# Side-chain replacements in a minibinder against a DUF4365 protein

The binder covered a helical face and an adjoining strand edge of the target, a DUF4365 domain-containing protein from Bacillota. The 93-residue minibinder laid its first helix across this surface and paired a short strand with the edge.

Target sequence: MGNIESTIEYIEDTITEQHIKEGISKEYVKAIAYYTGLNIKEYEYDYGIDGTFSGVKVRDGRIVSNGFNLDFQLKASVNVVEEGDAVKYNLEAKNYNDLVDEETGTPRILILYKLPRDKETWINVNKDKTIFNCCAWWCYLRGKEPTNNKEKKTIRIPKNQQFDEKSLKQLMNQVMRGELI

Starting binder sequence: GGDDDDDERRRRRIEISLQLKFALKYLKYKSGLLTLDQMKANAKELADAARAKGMDLAEVLRSASDNDGASPSSNSFVIEQPSPEFIDAVFSN

In silico complex, binder last:
């Protein structure tokens, strides 16, 4: 049997790489939110959403909630297939069924964050700037047919639905106007 | 050899994480989501966390490579770092 130190090192290395991949995608989404002037909340437990973008306003010199929210689920992967004018991703069936559900009070999107295969290029930081080497997309699945698949459901996201500050601003405007439910 | 390479990669990943967290605090400040006092408080918390890992955050930020004034690729997102003067001001007193 291996000693305790060997077991701890193996677990730490595996968790560290996965945590780095997930952490980079979470930091990207936070950066987009802040650049858009939005608050962002993360959840301790995965009950079908990973976080929420929240609108703010200024009242008496304080930043306060404006009451408009957009929920999101975030997936980071090196295995995103670009095909023609779309990207394909094999989403867990349970996550797909969470995102199509119409019995929800807050609009929800999926954010898909593509990482390069070479992990040394995932993020570059130098004196002048931080560079995320990525492309991200969003999609809205509410009202689509649930899947009976046991494991995965392939989804297609149009390449022109890039997730960036412009699209997030547009999505939040739609939420505020009652056009995204 | 190989052990030195693994330790260097682990240290570099920790440095990148600290640099990224600082860049996000700065972005919140620039966007008006933090006041200057809040920015200084957040920087102090991050500096304390860095010190617990044996690192001086101000030194990590100042020693970041300035080679490559690299052009971002078409598939990238960029956060500009604050000026050295701002970094000095945030960590003063």
């Amino acid at each position: 049997m291996g000693n305790i130190e060997s077991t701890i090192e193996y677990i730490e290395d595996t968790i560290t790489e996965q945590h780095i991949k997930e952490g980079i995608s979470k930091e990207y989404v936070k950066a987009i939110a802040y650049y858009t002037g939005l608050n962002i909340k993360e959840y301790e437990y995965d009950y079908g959403i990973d976080g929420t973008f929240s609108g703010v306003k200024v009242r008496d010199g304080r930043i306060v909630s404006n009451g408009f929210n957009l929920d999101f689920q975030l997936k980071a992967s090196v295995n995103v297939v670009e095909e023609g004018d779309a990207v394909k991703y094999n989403l867990e069936a349970k996550n797909y069924n969470d995102l199509v559900d119409e019995e929800t009070g807050t609009p929800r999107i999926l954010i898909l964050y593509k990482l390069p295969r070479d992990k040394e290029t995932w993020i570059n930081v130098n004196k002048d700037k931080t560079i995320f080497n990525c492309c991200a997309w969003w999609c809205y699945l509410r009202g689509k047919e649930p899947t009976n698949n046991k494991e995965k459901k392939t989804i297609r996201i149009p390449k022109n639905q890039q997730f960036d500050e412009k699209s997030l601003k547009q999505l939040m405007n739609q939420v505020m106007r009652g056009e995204l439910i | 050899g190989g052990d030195d390479d693994d330790d260097e990669r682990r240290r570099r990943r920790i440095e990148i994480s600290l640099q990224l967290k600082f860049a996000l605090k700065y972005l919140k400040y620039k966007s008006g989501l933090l006041t200057l006092d809040q920015m200084k408080a957040n920087a102090k918390e991050l500096a304390d966390a860095a010190r617990a890992k044996g690192m001086d955050l101000a030194e990590v930020l100042r020693s970041a490579s300035d080679n490559d004034g690299a052009s971002p690729s078409s598939n990238s997102f960029v956060i500009e770092q604050p000026s050295p003067e701002f970094i000095d001001a945030v960590f003063s007193n």

All structures and binding outcomes were in silico predictions, not measurements. Each candidate was made from the best design so far, called the parent, and all replacements were in the binder.

## 1. Positions 9, 13, 28 and 77

This candidate changed arginine 9 to lysine, arginine 13 to serine, lysine 28 to aspartate and phenylalanine 77 to threonine. Arg9 had formed a salt bridge with target Glu120, Arg13 had grazed target Thr16, and Lys28 had rested on target Tyr34. Phe77 had nestled among target Tyr28, Ala31, Ile32 and Phe132.

The candidate was predicted to bind far less strongly than the parent. No reliable pose emerged. Threonine probably could not fill the ring's hydrophobic site, although its effect was not isolated.

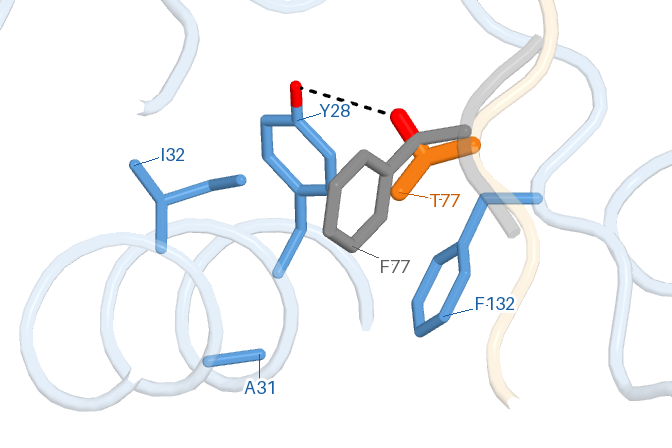
Phenylalanine 77 to threonine, with the old side chain gray, the new one orange, and target Tyr28, Ala31, Ile32 and Phe132 blue. Here and below, any dashes link polar atoms that lie close in one sampled model; a bond that most other predictions lack is treated as absent in the text.

## 2. Positions 12, 19, 27 and 64

The replacements were arginine 12 to valine, glutamine 19 to leucine, leucine 27 to tryptophan and alanine 64 to glutamate. Arg12 and Gln19 had contacted target Val125; Leu27, target Ala31, Tyr34 and Tyr35; and Ala64, target Asn126 and Lys127.

Judged against the parent, the modelled hold was far looser. The binder's placement was uncertain, but tryptophan may have been too bulky to lie between the helices.

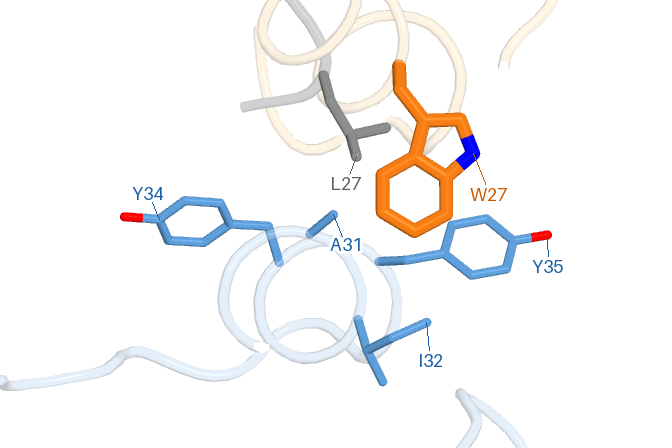
Leucine 27 to tryptophan, beside target Ala31, Tyr34 and Tyr35.

## 3. Positions 40, 70, 76 and 81

This candidate combined lysine 40 to alanine, alanine 70 to aspartate, serine 76 to threonine and glutamine 81 to phenylalanine. Only Gln81 had made substantial contact, lying along target Lys127, Asp128 and Lys129 and hydrogen bonding to target Thr130.

The computed interface was far worse than the parent's. It had no dependable geometry, possibly because phenylalanine suited this polar turn poorly.

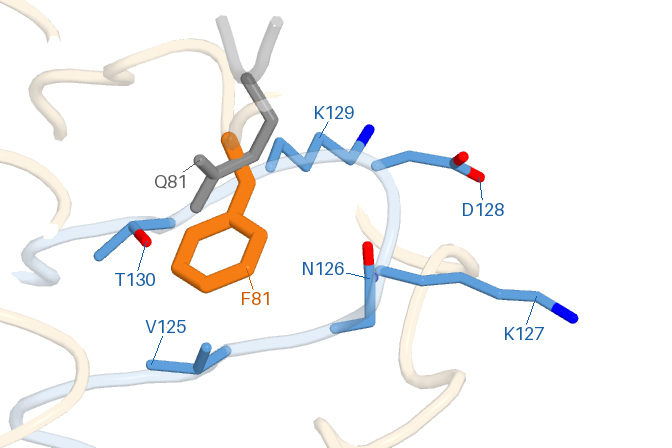
Glutamine 81 to phenylalanine, beside target Val125 through Thr130.

## 4. Position 81

The sole replacement was glutamine 81 to glutamate, in the loop facing target Lys127 through Thr130.

Predicted binding stayed about the same, and the parent was retained. Glutamate kept the packing, the backbone bond to target Asp128 and the hydrogen bond to target Thr130. Shape and polarity appeared to matter more than charge.

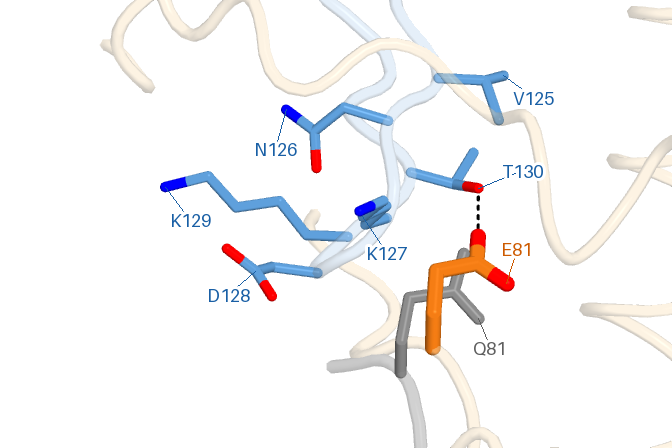
Glutamine 81 to glutamate, beside target Val125 through Thr130.

## 5. Positions 19, 32, 33 and 77

The replacements were glutamine 19 to methionine, glycine 32 to phenylalanine, leucine 33 to methionine and phenylalanine 77 to tyrosine. The first three had touched target Val125, Ile63 (faintly) and Tyr34, respectively, while Phe77 had occupied its hydrophobic site.

Expected affinity stood far below the parent's. No trustworthy complex resulted. Burying a tyrosine hydroxyl or losing a flexible loop glycine could each have contributed.

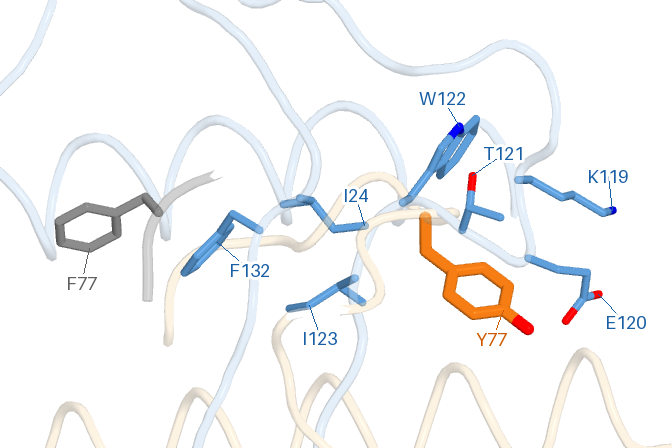
Phenylalanine 77 to tyrosine, overlaid on the parent's pose, with target Ile24, Trp122, Ile123 and Phe132.

## 6. Position 78

This candidate changed valine 78 to alanine in the binder's strand, where valine had leaned on target Lys129 and Ile131.

It was predicted to bind more strongly and became the parent. Alanine kept both contacts, and binder Gln81 gained a hydrogen bond to the backbone of target Lys129. However, binder Asn75 lost its backbone bond to target Cys134, and binder Ile79 its packing against target Phe132. A smaller side chain may have let the strand settle differently, but these mixed changes did not clearly explain the gain.

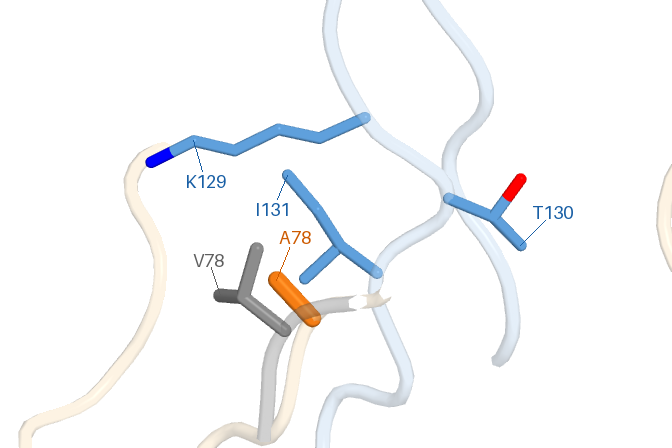
Valine 78 to alanine, beside target Lys129, Thr130 and Ile131.

## 7. Positions 23, 27, 28 and 77

The replacements were alanine 23 to glutamate, leucine 27 to proline, lysine 28 to arginine and phenylalanine 77 to isoleucine. Ala23 had met target Thr130, and the others the target helix bearing Ala31, Tyr34 and Tyr35.

The predicted hold was much looser than the parent's. The pose was unresolved. Proline may have disrupted the binder's helix, and isoleucine may have fitted the ring's site badly.

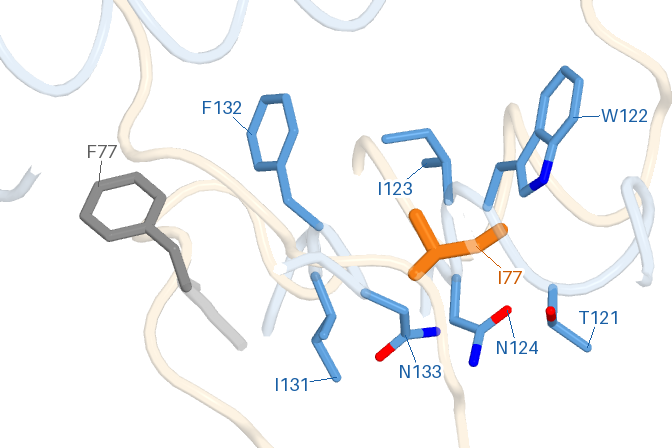
Phenylalanine 77 to isoleucine, overlaid on the parent's pose, with target Trp122, Ile123 and Phe132.

## 8. Positions 24, 32, 66 and 73

This candidate combined leucine 24 to tyrosine, glycine 32 to valine, aspartate 66 to glutamine and serine 73 to methionine. Leu24 had sat against target Glu27, Lys30, Ala31 and Tyr34; the three loop residues had made little or no contact.

The modelled interface was much poorer than the parent's. With no credible pose, crowding at position 24 and loop strain at position 32 both remained possible causes.

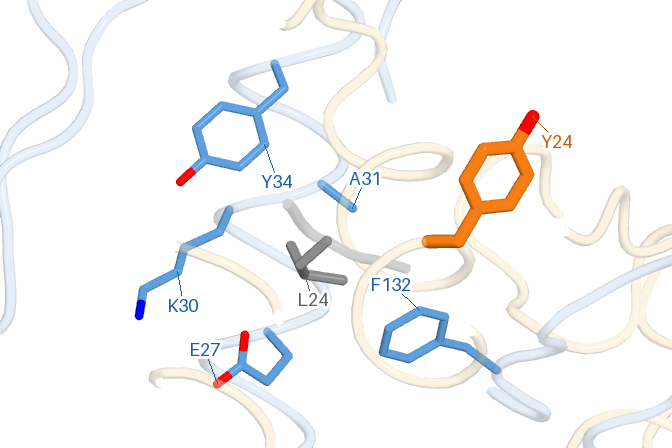
Leucine 24 to tyrosine, overlaid on the parent's pose, with target Glu27, Lys30, Ala31 and Tyr34.

## 9. Positions 67, 70, 72 and 77

The replacements were asparagine 67 to aspartate, alanine 70 to glycine, proline 72 to serine and phenylalanine 77 to leucine. The first three had only brushed the target's strands, whereas Phe77 had packed between its helix and strand edge.

Computed binding dropped sharply, leaving no reliable arrangement. Leucine may have underfilled the site, or glycine and serine may have loosened the preceding loop.

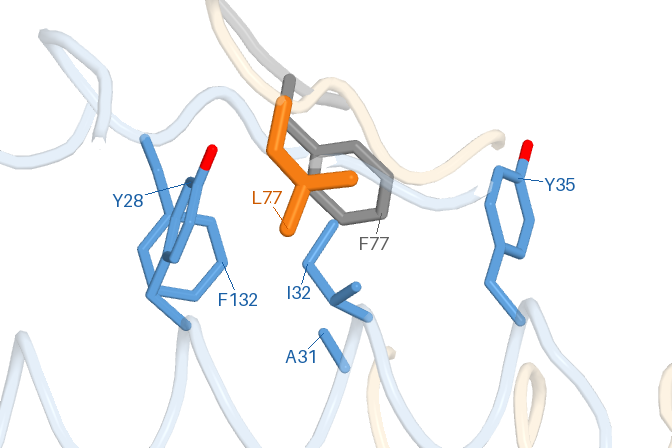
Phenylalanine 77 to leucine, among target Tyr28, Ala31, Ile32, Tyr35 and Phe132.

## 10. Positions 27, 33, 79 and 81

This candidate changed leucine 27 to alanine, leucine 33 to methionine, isoleucine 79 to tyrosine and glutamine 81 to glutamate. Both leucines had touched target Tyr34, while Ile79 and Gln81 had hydrogen bonded with target Thr130.

Predicted affinity fell far below the parent's, and the pose was uncertain. Glutamate 81 had been tolerated earlier, so lost packing at position 27 or added bulk at 79 seemed likelier causes.

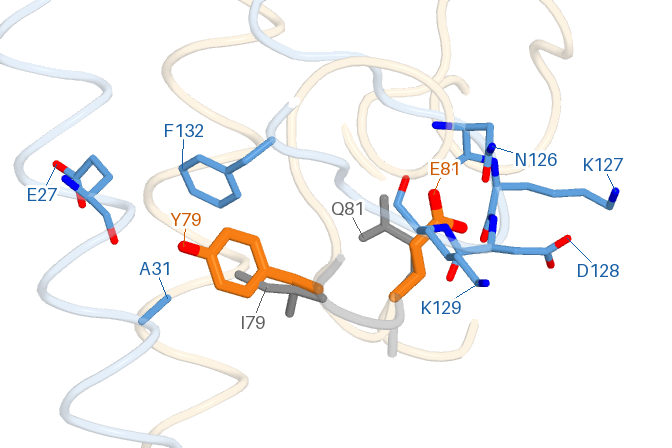
Glutamine 81 to glutamate and isoleucine 79 to tyrosine, overlaid on the parent's pose, with target Lys127, Asp128, Lys129 and Phe132.

## 11. Position 27

The single replacement was leucine 27 to serine, at the helix position facing target Ala31, Tyr34 and Tyr35.

The candidate was predicted to bind far less strongly than the parent. It could not be placed reliably. Small, polar serine presumably failed to cover the nonpolar patch formed by the alanine and two aromatic rings.

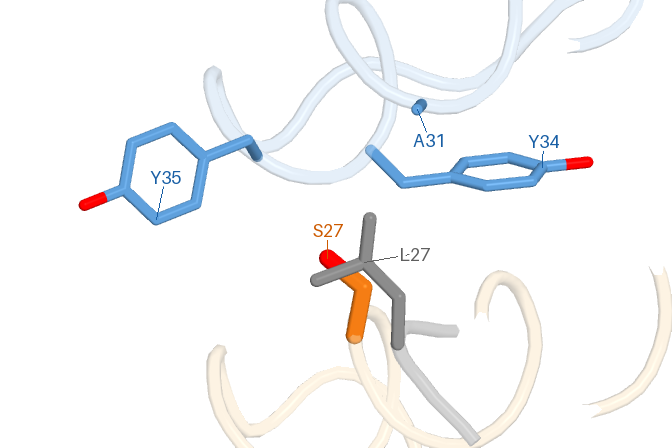
Leucine 27 to serine, beside target Ala31, Tyr34 and Tyr35.

## 12. Positions 13, 17, 19 and 38

The replacements were arginine 13 to tryptophan, serine 17 to phenylalanine, glutamine 19 to valine and glutamine 38 to glutamate. Gln19 had rested on target Val125; the others had lacked steady contacts.

Judged against the parent, the predicted hold was far firmer, and all four replacements were carried forward. Trp13 packed against target Ile20, Ile24 and Trp122, and Phe17 against target Ile20, Gly23 and Ile24. Val19 still met target Val125, while Glu38, in the second helix, found no steady partner.

Binder Lys21 gained a salt bridge to target Glu27, although binder Arg10 lost one to target Asp13, and binder Arg9 and Lys21 approached like charges on the target. The two rings, one helical turn apart, plausibly drove the gain by burying more hydrophobic surface, but neither was tested alone.

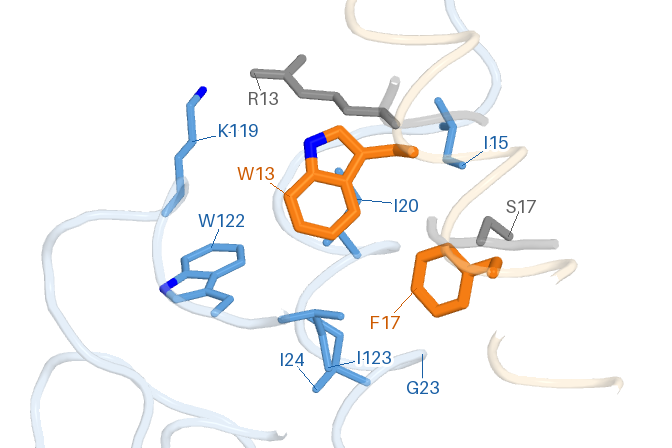
Arginine 13 to tryptophan and serine 17 to phenylalanine, beside target Ile20, Gly23, Ile24 and Trp122.

## 13. Position 24

This candidate changed leucine 24 to lysine, where the binder's helix had met target Lys30, Ala31 and Tyr34.

The computed interface was far worse than the parent's. No dependable pose remained. Lysine probably brought charge into a nonpolar contact and may also have repelled target Lys30.

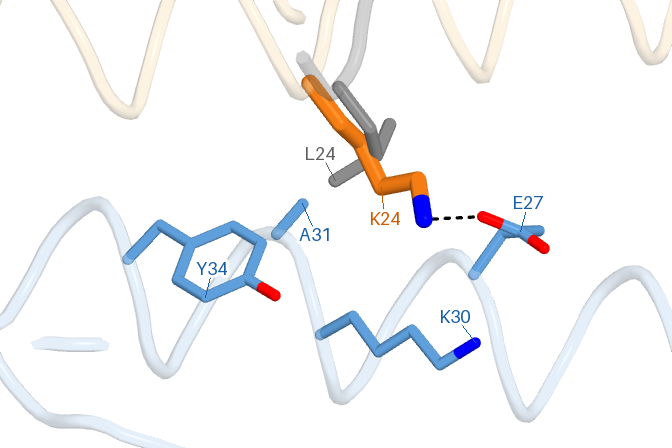
Leucine 24 to lysine, beside target Glu27, Lys30, Ala31 and Tyr34.

## 14. Positions 13, 17, 70 and 81

The replacements were tryptophan 13 to arginine, phenylalanine 17 to serine, alanine 70 to glycine and glutamine 81 to leucine. The rings had covered target Ile20 and Ile24, Ala70 had grazed target Ile131, and Gln81 had bonded to the target's polar turn.

Predicted binding went down steeply, with no convincing placement. Removing the rings probably cost packing, but earlier parents had docked without them, suggesting that another change, perhaps nonpolar Leu81, also hurt.

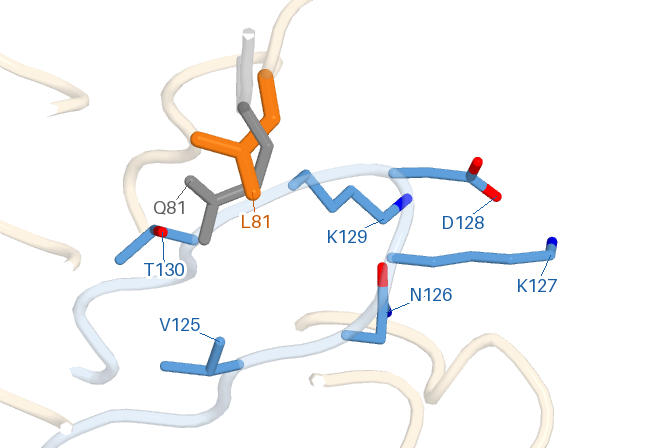
Glutamine 81 to leucine, beside target Val125 through Thr130.

## 15. Position 79

The sole replacement was isoleucine 79 to glycine. This strand residue had packed against target Tyr35, Thr130 and Phe132 and shared a backbone hydrogen bond with that threonine.

Expected affinity stood far below the parent's. The complex was poorly defined. Glycine likely both removed the packing and made the strand too flexible to pair well.

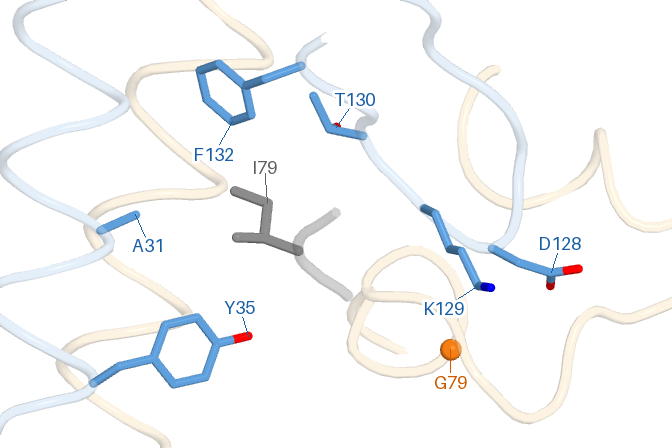
Isoleucine 79 to glycine, overlaid on the parent's pose, with target Tyr35, Thr130 and Phe132.

## 16. Positions 23, 66, 75 and 77

This candidate combined alanine 23 to methionine, aspartate 66 to lysine, asparagine 75 to glutamate and phenylalanine 77 to aspartate. Ala23 and Asp66 had made marginal contacts, Asn75 had met target Cys134 and Cys135, and Phe77 had filled its hydrophobic site.

It was predicted to bind much less strongly than the parent and had no reliable pose. Burying a charge at position 77 was a likely cause, though not a separately tested one.

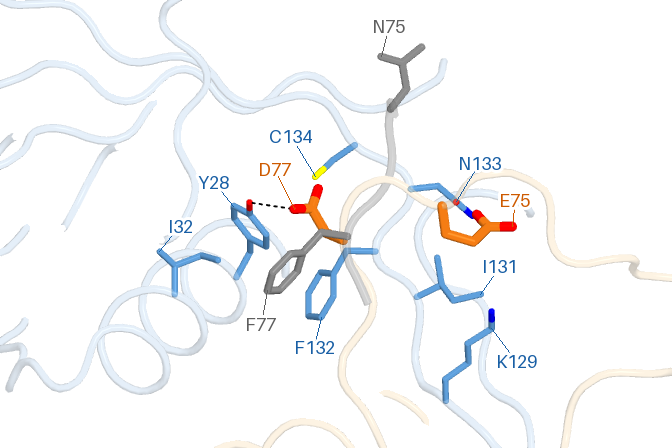
Phenylalanine 77 to aspartate and asparagine 75 to glutamate, beside target Tyr28, Ile32, Phe132 and Cys134.

## 17. Position 12

The replacement was arginine 12 to asparagine, at a helix position that had formed a salt bridge with target Glu120.

The modelled hold was neither appreciably firmer nor looser, and the parent was kept. Asn12 made no steady contact, while binder Arg11 and Trp13 gained contacts with target Ile123. The salt bridge apparently contributed little, or these contacts offset its loss.

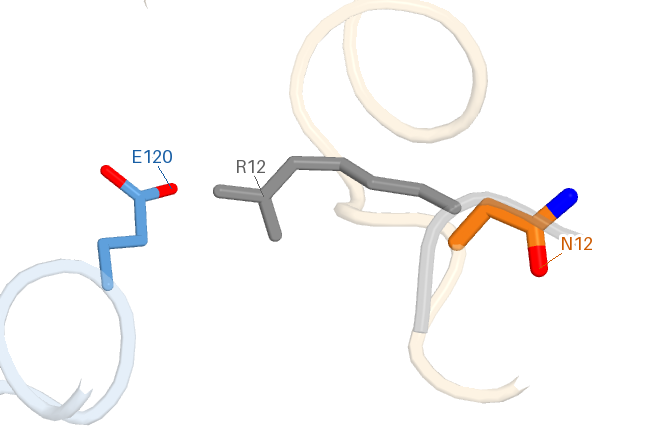
Arginine 12 to asparagine, with target Glu120.

## The resulting design and the target's preferences

The best design was candidate 12, predicted to bind far more strongly than the start. It carried Trp13, Phe17, Val19 and Glu38, together with Ala78 from candidate 6.

Final binder sequence: GGDDDDDERRRRWIEIFLVLKFALKYLKYKSGLLTLDEMKANAKELADAARAKGMDLAEVLRSASDNDGASPSSNSFAIEQPSPEFIDAVFSN

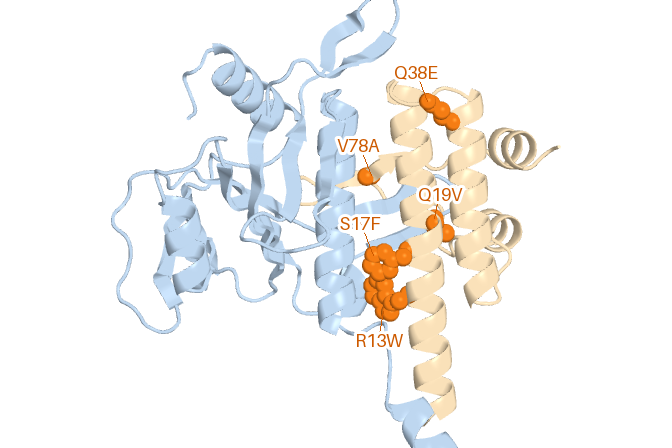
The whole final complex, with the target pale blue, the binder pale orange and side chains that differ from the start as orange spheres.

The predictions favored a continuous hydrophobic face on the binder's first helix: aromatic rings at positions 13 and 17 over target Ile20 and Ile24, and leucines at 24 and 27 against target Ala31 and Tyr34. Along the strand edge, they favored phenylalanine at binder position 77, alanine over valine at 78, and a substantial nonpolar residue such as isoleucine at 79. Every candidate lacking Phe77 fared far worse, although each also carried other replacements. Binder position 81 suited glutamine or glutamate, both able to hydrogen bond with target Thr130, whereas arginine at 12 was dispensable.

The clearest choices to avoid in the binder were a positive charge at 24, a small polar residue at 27 and glycine at 79, each of which alone sharply lowered predicted binding. Hydrophobic residues at 81 and replacements of Gly32 also appeared unfavorable, on the weaker evidence of combined changes.